# Side-chain chemistry at a nanobody interface with ClpS

The site considered here on the *Rhizobium* ATP-dependent Clp protease adaptor ClpS posed a problem of mixed chemistry. Its helices and neighbouring loops set aromatic and aliphatic side chains among glutamates, a lysine and an arginine. Covering such a surface means displacing water from the nonpolar groups without leaving the nearby charges buried and unpaired.

The target sequence was: MAENDVVLAPRVKTTPKVEKPKLYKVLLFNDDYTPREFVVMVLKYVFRADGSSAEKIMLTAHMKGSSVVAVYTKDIAETKVKEAMDLAKEAGFPLMFTAEPEE

The starting nanobody (VHH) sequence was: QVQLQESGGGLVQAGGSLRLSCAGSGRTSSIVYMAWFRQAPGKEREFVSSIDLDSGNTVYRDSVKGRFTIARDNAANAVYLQMNSLKPEDTAVYYCAALLTERVRLYWGQGTQVTVSS

Predicted structure:
């Protein structure tokens, strides 16, 4: 978790951690107000799900309250969530996504 | 860039019919989703119907199912909304919206007034 916020700091021998970047899962939450096809559209065009995957994700959220949409690095997950929620807000829907650490 | 223009609104008696059209101009070949929304005075804009132009799947607000039909015009990047058995509560400004593949945002038309008298 070391940050390289250094311009003139002394040289420090740090070995980058031999770990993959921390991953974030994006969750879709069910609501009774957002139309099914709008949800499918968001999944297809924001999250790049194919049509069958988008339908399964939407159905899982409907049946279980939430569904994992995809897994990304932190910056990508947060960007995708913002895009999806801004689109929903523009259309006036309470559609909710989150980005959460996968661990 | 895409521009959307609604047409076909007007005054009609309850029980009557209207057909709204939404025509796109500009970079319309990338439109993948189109929808109709409506807004009555003093109320929030509400979803009416949509069509996924890739799959052809449609969806309708419950209060318009069986009365309204959304369909694509095969000859153009346009959609229409056939509205039958109109009720006074359908009175609103109707807006079309489109989603393009390369931009994650909705593009909106200027709206067309539908007034249903009792």

Nothing was assayed, and all structures and effects on binding were model predictions. Residues were numbered sequentially along each chain, not by an antibody scheme. In each round, a script made replacements in the baseline, the best design up to that point.

## The nonpolar surface beneath CDR1 and CDR3

Round 1 combined G56D in CDR2 with L106F in CDR3, and the variant's predicted affinity was higher than that of the starting design. L106 had rested against target L87, E90 and A91, with a backbone hydrogen bond to E90. F106 gave up that bond and the A91 contact but reached target F38, plausibly a good partner for a larger, aromatic side chain. Position 56 had no lasting contact in either form. Elsewhere, binder T101 gained a backbone hydrogen bond to target R48, binder V104 met target V46, and framework F37 left target F93. Both replacements were carried forward.

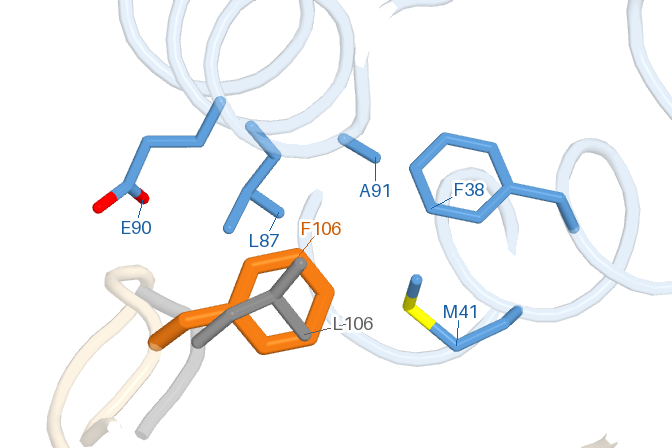
L106F beside target F38, M41, L87, E90 and A91, with the old side chain gray, the new one orange and target residues blue. Each close-up shows one of several predicted models, with close polar atoms joined by dashes; some don't hold up in repeat predictions, and the text doesn't count them.

In round 2, the modelled outcome of Y33T in CDR1 and V104I in CDR3 was a loss of engagement. Y33 had lain against target M41, whereas the short threonine only grazed M41 and Y45. I104 kept target V46 and E83 and added L87, but the bond from binder T101 to target R48 disappeared. The added packing may have been too little to offset these losses.

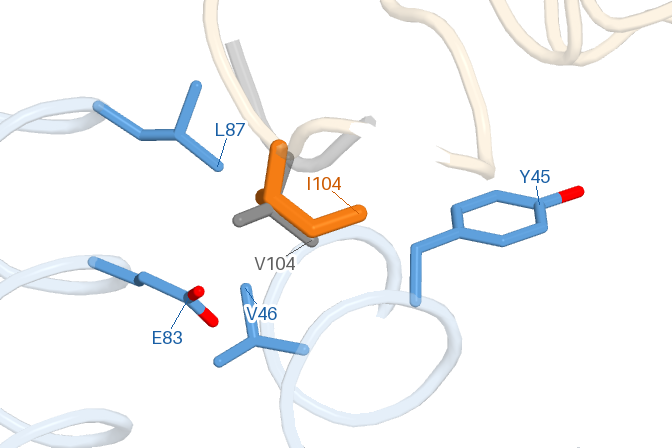
V104I beside target Y45, V46, E83 and L87.

With Y33W and the CDR3 replacement L99W in round 3, the modelled complex seemed far more loosely bound. In the baseline, Y33 covered target M41 and L99 lay against target Y45 and L87. The variant could not be placed reliably, so crowding by two bulky indole rings remained only a possible explanation.

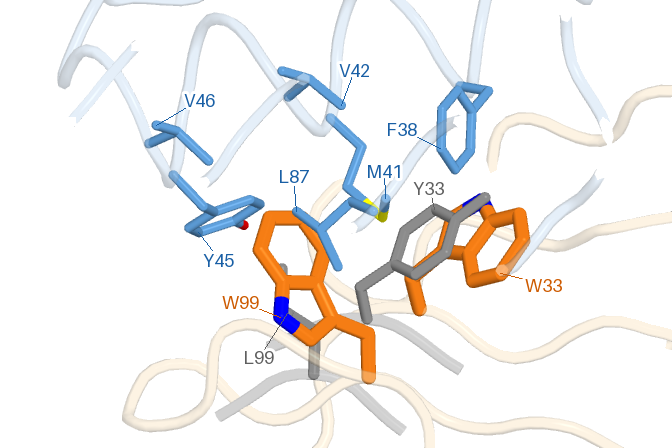
L99W and Y33W among target F38, M41, V42, Y45, V46 and L87.

As a result of V59N in CDR2 and F106H in round 4, predicted affinity decreased sharply. V59 had leaned on target E37, and F106 on target F38, L87 and E90. No dependable binding geometry emerged. Both replacements put polar groups where hydrocarbon had been, which may have made these positions costlier to bury.

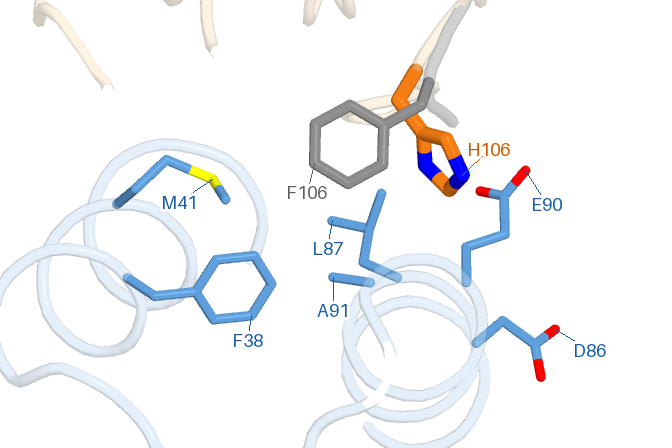
F106H, with the variant laid onto the baseline pose, near target F38, M41, D86, L87, E90 and A91.

In round 5, V32L in CDR1 and L99I yielded a binder expected to grip about as firmly as the baseline. L32 met target Y45 as valine had, while I99 kept target L87 and exchanged Y45 for M41. Binder T101 lost its bond to target R48, and binder V104 left target E83. Conservative aliphatic changes thus appeared tolerable at these positions, but neither was retained.

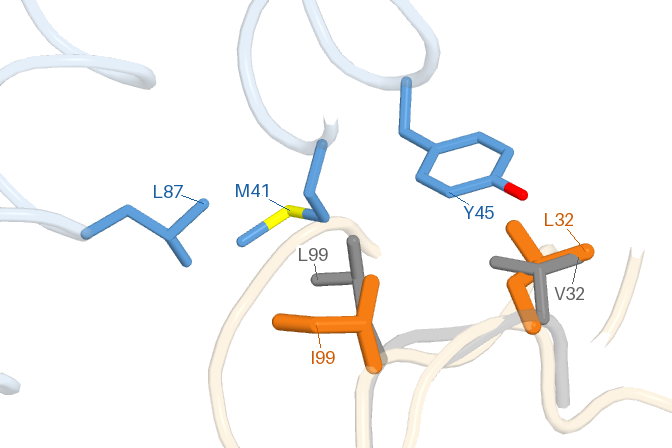
L99I and V32L beside target M41, Y45 and L87.

## The target's K44, Y45 and R48

Round 6 paired D52V in CDR2 with R105H in CDR3, and computed affinity was far lower than the baseline's. D52 had formed a salt bridge with target K44 and had both hydrogen-bonded to and rested against target Y45. Valine, with neither charge nor a side-chain acceptor, held no steady contact. Position 105 stayed marginal, brushing target L87 and now E90. Binder D54 picked up a hydrogen bond to target Y45 and binder V59 reached target P35, but binder L99 left Y45 and framework W108 lost its hold on target E90. Removal of the carboxylate was the likelier cause.

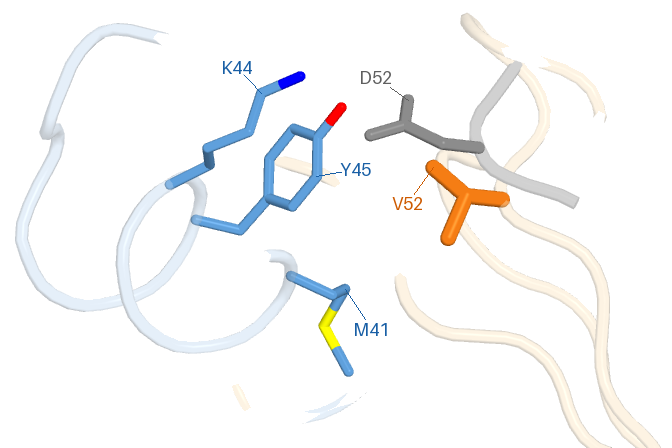
D52V beside target M41, K44 and Y45.

In round 7, the predicted outcome of D52V with V104K was a large loss of engagement. V52 merely brushed target E37. K104 still lay against target E83 but left V46 and brought a positive charge near target R48. The binder's hydrogen bonds from T101 and W108 were also lost. Repulsion may have compounded the missing salt bridge.

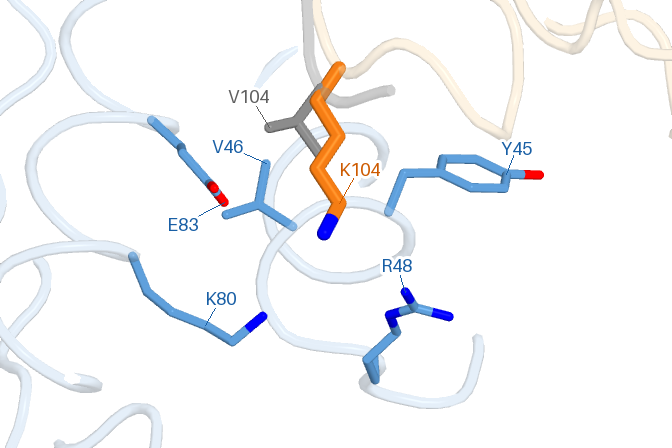
V104K among target Y45, V46, R48, K80 and E83.

With D56G and T101R in round 8, the computed complex seemed about as tightly bound, and the baseline stood. R101 kept the hydrogen bond to target R48, as might be expected of a backbone interaction. Position 56 again made no lasting contact. Its uneventful reversal suggested that L106F had mattered more in round 1, although the accompanying T101R prevented a clean test.

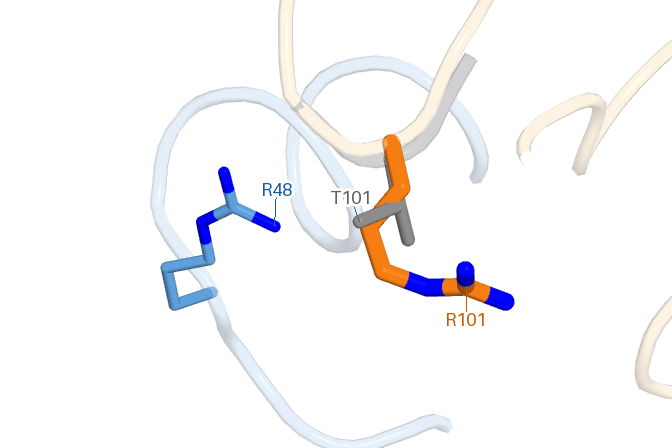
T101R beside target R48.

As a result of D52N and L99Y in round 9, modelled affinity fell steeply. Asparagine resembles aspartate in shape but lacks its charge, and N52 retained none of the contacts with target K44 and Y45. Y99 still met target Y45 and L87, yet the surrounding loop rearranged its contacts: binder T101 traded its bond to target R48 for packing against Y45, and binder V104 left target V46. Lost charge and added bulk could each have contributed.

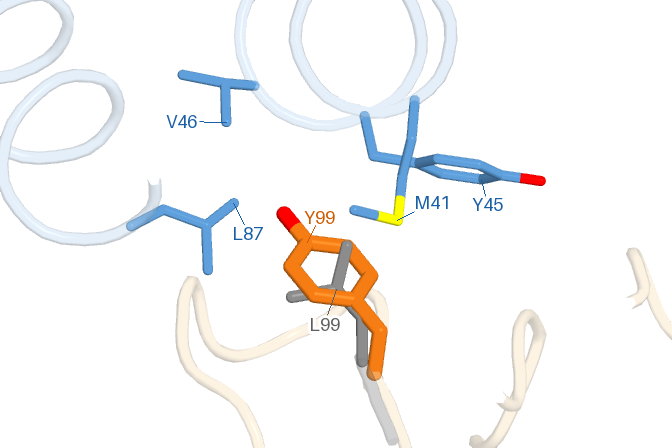
L99Y among target M41, Y45, V46 and L87.

## CDR1 and CDR2 around target M41

In round 10, Y33I and D52W yielded a binder predicted to grip less firmly, in a shifted pose. I33 lay against target M41 and Y45, and W52 spread over target M41, K44 and Y45 without aspartate's polar bonds. Target Y45 also gained a backbone hydrogen bond from binder L100 and packing from binder V104. However, binder D54 lost its own salt bridge to target K44, while binder L99 and T101 parted from target L87 and R48, respectively. The new contacts apparently compensated only in part.

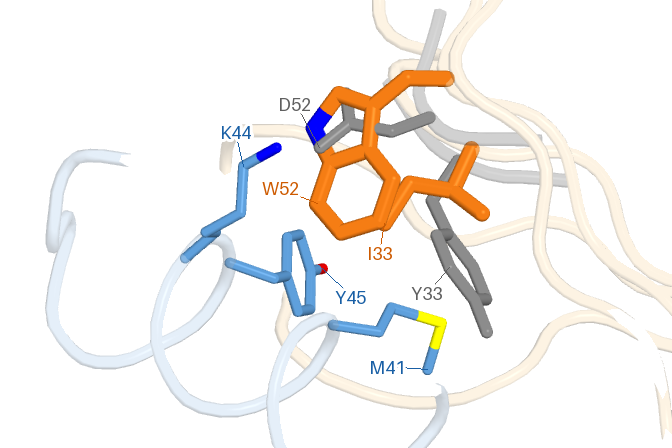
D52W and Y33I, with the old binder laid onto the new pose, beside target M41, K44 and Y45.

Round 11 introduced Y33N and the CDR2 replacement N57I, and the variant's expected affinity was lower. N33 scarcely reached target M41, and I57 lost asparagine's glancing contact with target E55. Binder V104 and W108 also disengaged from target E83 and E90, respectively. A small amide was probably a poor substitute for an aromatic ring against methionine.

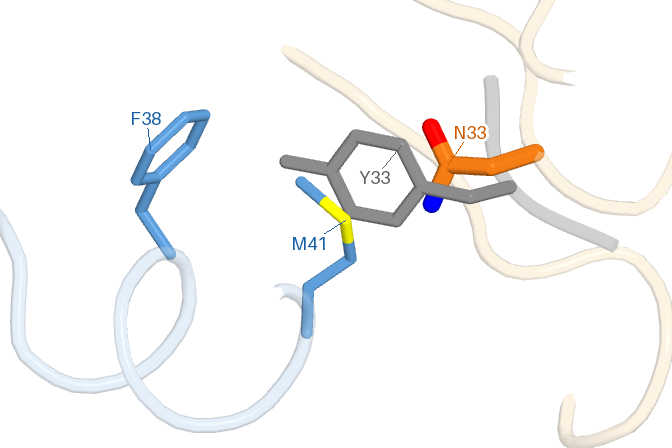
Y33N beside target F38 and M41.

For Y33V with L99F in round 12, the computed outcome was a large loss of engagement. Local packing did not explain it, since V33 met target M41 and Y45, and F99 kept target Y45 and L87. Farther away, binder D54, T101 and V104 lost their respective contacts with target K44, R48 and V46. The latter two losses had also accompanied Y99, suggesting that a ring at this position disturbed CDR3.

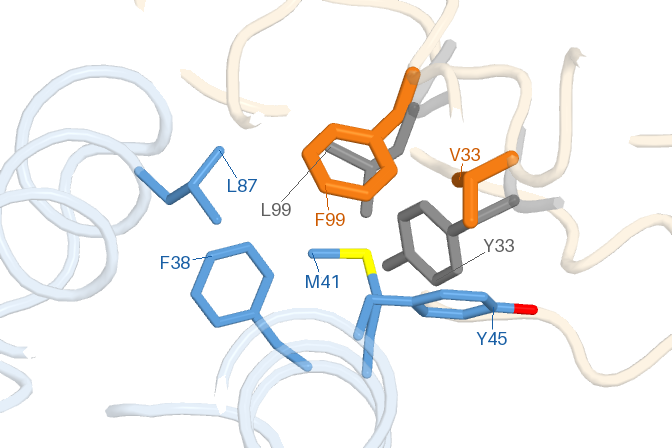
L99F and Y33V among target F38, M41, Y45 and L87.

With Y33R, D52S and D54P in round 13, the complex was predicted to be much more loosely bound. No trustworthy pose was obtained. The replacements removed both carboxylates that had paired with target K44 and substituted a cation for the ring on target M41, a plausible electrostatic mismatch. Proline may also have constrained CDR2.

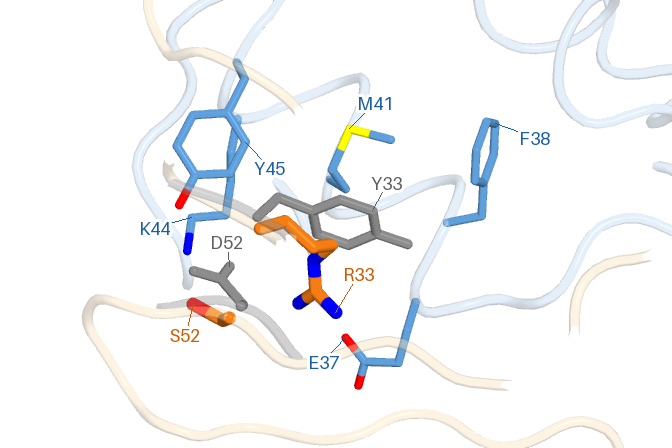
Y33R and D52S, with the variant laid onto the baseline pose, near target E37, F38, M41, K44 and Y45.

Following V32L and D52N in round 14, computed affinity decreased greatly. Both original residues had touched target Y45, but the variant's placement was too uncertain to assign new contacts. Because V32L had been tolerated alongside L99I, suspicion fell mainly on the loss of negative charge opposite target K44.

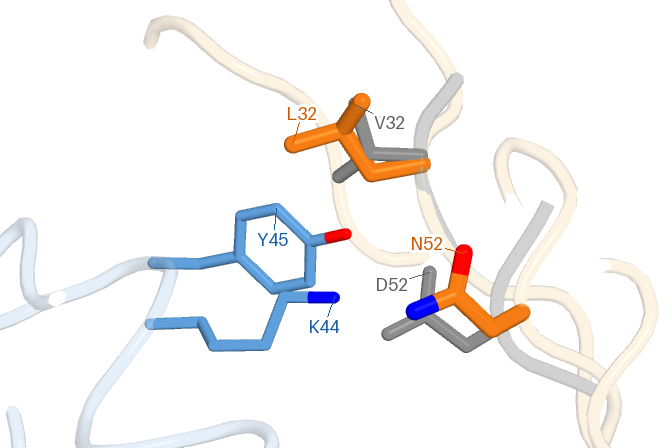
D52N and V32L, with the variant laid onto the baseline pose, beside target K44 and Y45.

## The target's glutamates E37, E83 and E90

In round 15, N57S and T58I in CDR2 yielded a binder modelled as gripping more firmly. N57 had grazed target E55, and T58 had made no lasting contact; afterwards, S57 and I58 each lightly touched target E37. Such faint contacts did not explain the gain. Both replacements entered the baseline.

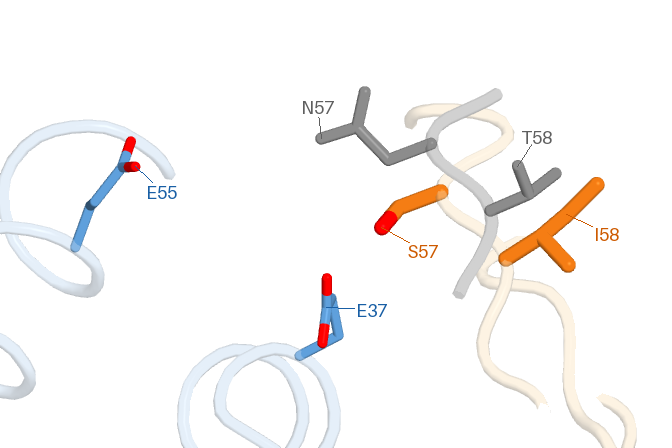
N57S and T58I near target E37 and E55.

Round 16 combined V59R, T101Q and F106K, and predicted affinity was far below that of the new baseline. There, binder V59 had rested on target P35 and E37, T101 had bonded to target R48, and F106 had covered target L87 and E90. The variant had no reliable pose. Despite the nearby glutamates, long cationic side chains may have been poor substitutes for nonpolar packing.

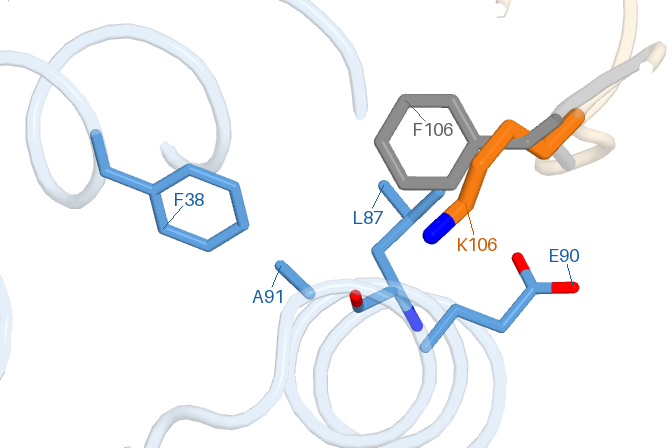
F106K, with the variant laid onto the baseline pose, near target F38, L87, E90 and A91.

In round 17, the modelled outcome of M34V in CDR1 with R103D and V104T in CDR3 was an improvement in engagement. Positions 34 and 103 had no steady target contact before or after. T104 preserved valine's packing against target V46 and E83 and added a hydrogen bond to E83, while framework R45 gained one to the backbone of target E90. Threonine, a branched side chain of valine's size with a hydroxyl, plausibly suited this boundary between nonpolar and acidic surface, although its contribution was not isolated. All three replacements were carried forward.

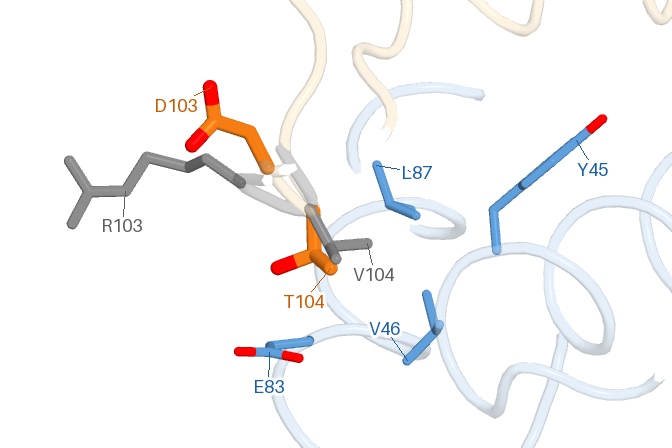
V104T and R103D near target Y45, V46, E83 and L87.

With V59R and F106M in round 18, the computed complex seemed far more loosely bound. V59 had lain against target E37 and F106 against target F38, L87 and E90, but no credible arrangement was found for the variant. Arginine may have fitted poorly, or flexible methionine may have failed to stand in for a flat ring.

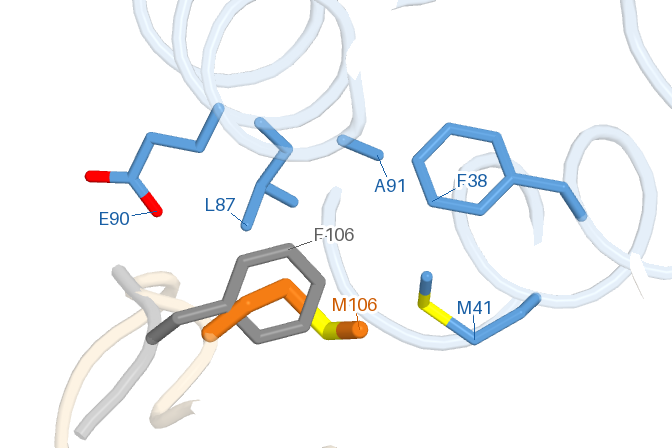
F106M among target F38, M41, L87, E90 and A91.

## The interface as a whole

The best design was that of round 17, which carried M34V, G56D, N57S, T58I, R103D, V104T and L106F. It was predicted to bind far better than the starting nanobody, and its interface was modelled with confidence.

Its sequence was: QVQLQESGGGLVQAGGSLRLSCAGSGRTSSIVYVAWFRQAPGKEREFVSSIDLDSDSIVYRDSVKGRFTIARDNAANAVYLQMNSLKPEDTAVYYCAALLTEDTRFYWGQGTQVTVSS

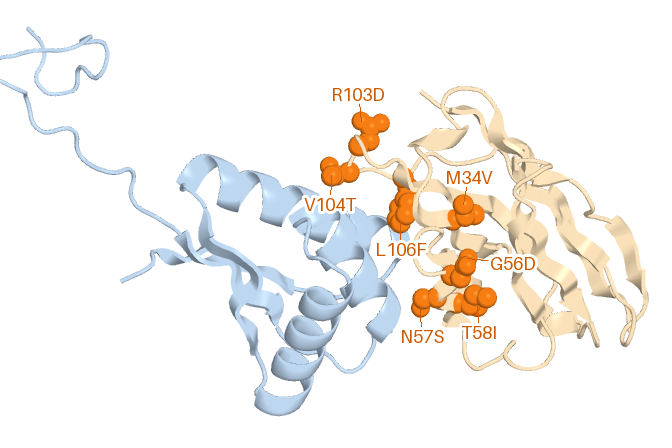
The whole final complex, with the target pale blue, the binder pale orange and side chains that differ from the start as orange spheres.

Since replacements always came in combination, preferences at single positions remained inferences. On the nonpolar surface, the predictions favored binder Y33 on target M41, phenylalanine at 106 against target F38, L87 and E90, and aliphatic residues at 32 and 99 around target Y45 and L87. Binder V59 lay on target E37, while framework F37 and F47 covered target A91 and F93.

Among polar contacts, they favored aspartates at binder positions 52 and 54 facing target K44, and a compact hydrogen-bond donor, threonine, at 104 beside target V46 and E83. Framework R45 and W108 bonded to target E90, and the backbone bond to target R48 accommodated threonine or arginine at binder position 101.

The predictions disfavored designs that removed the binder's charge at 52, replaced Y33, put an aromatic ring at 99 or lysine at 104, or replaced V59 and F106 together. Overall, they favored closely sized nonpolar side chains on the target's helices, with carboxylates kept opposite its lysine.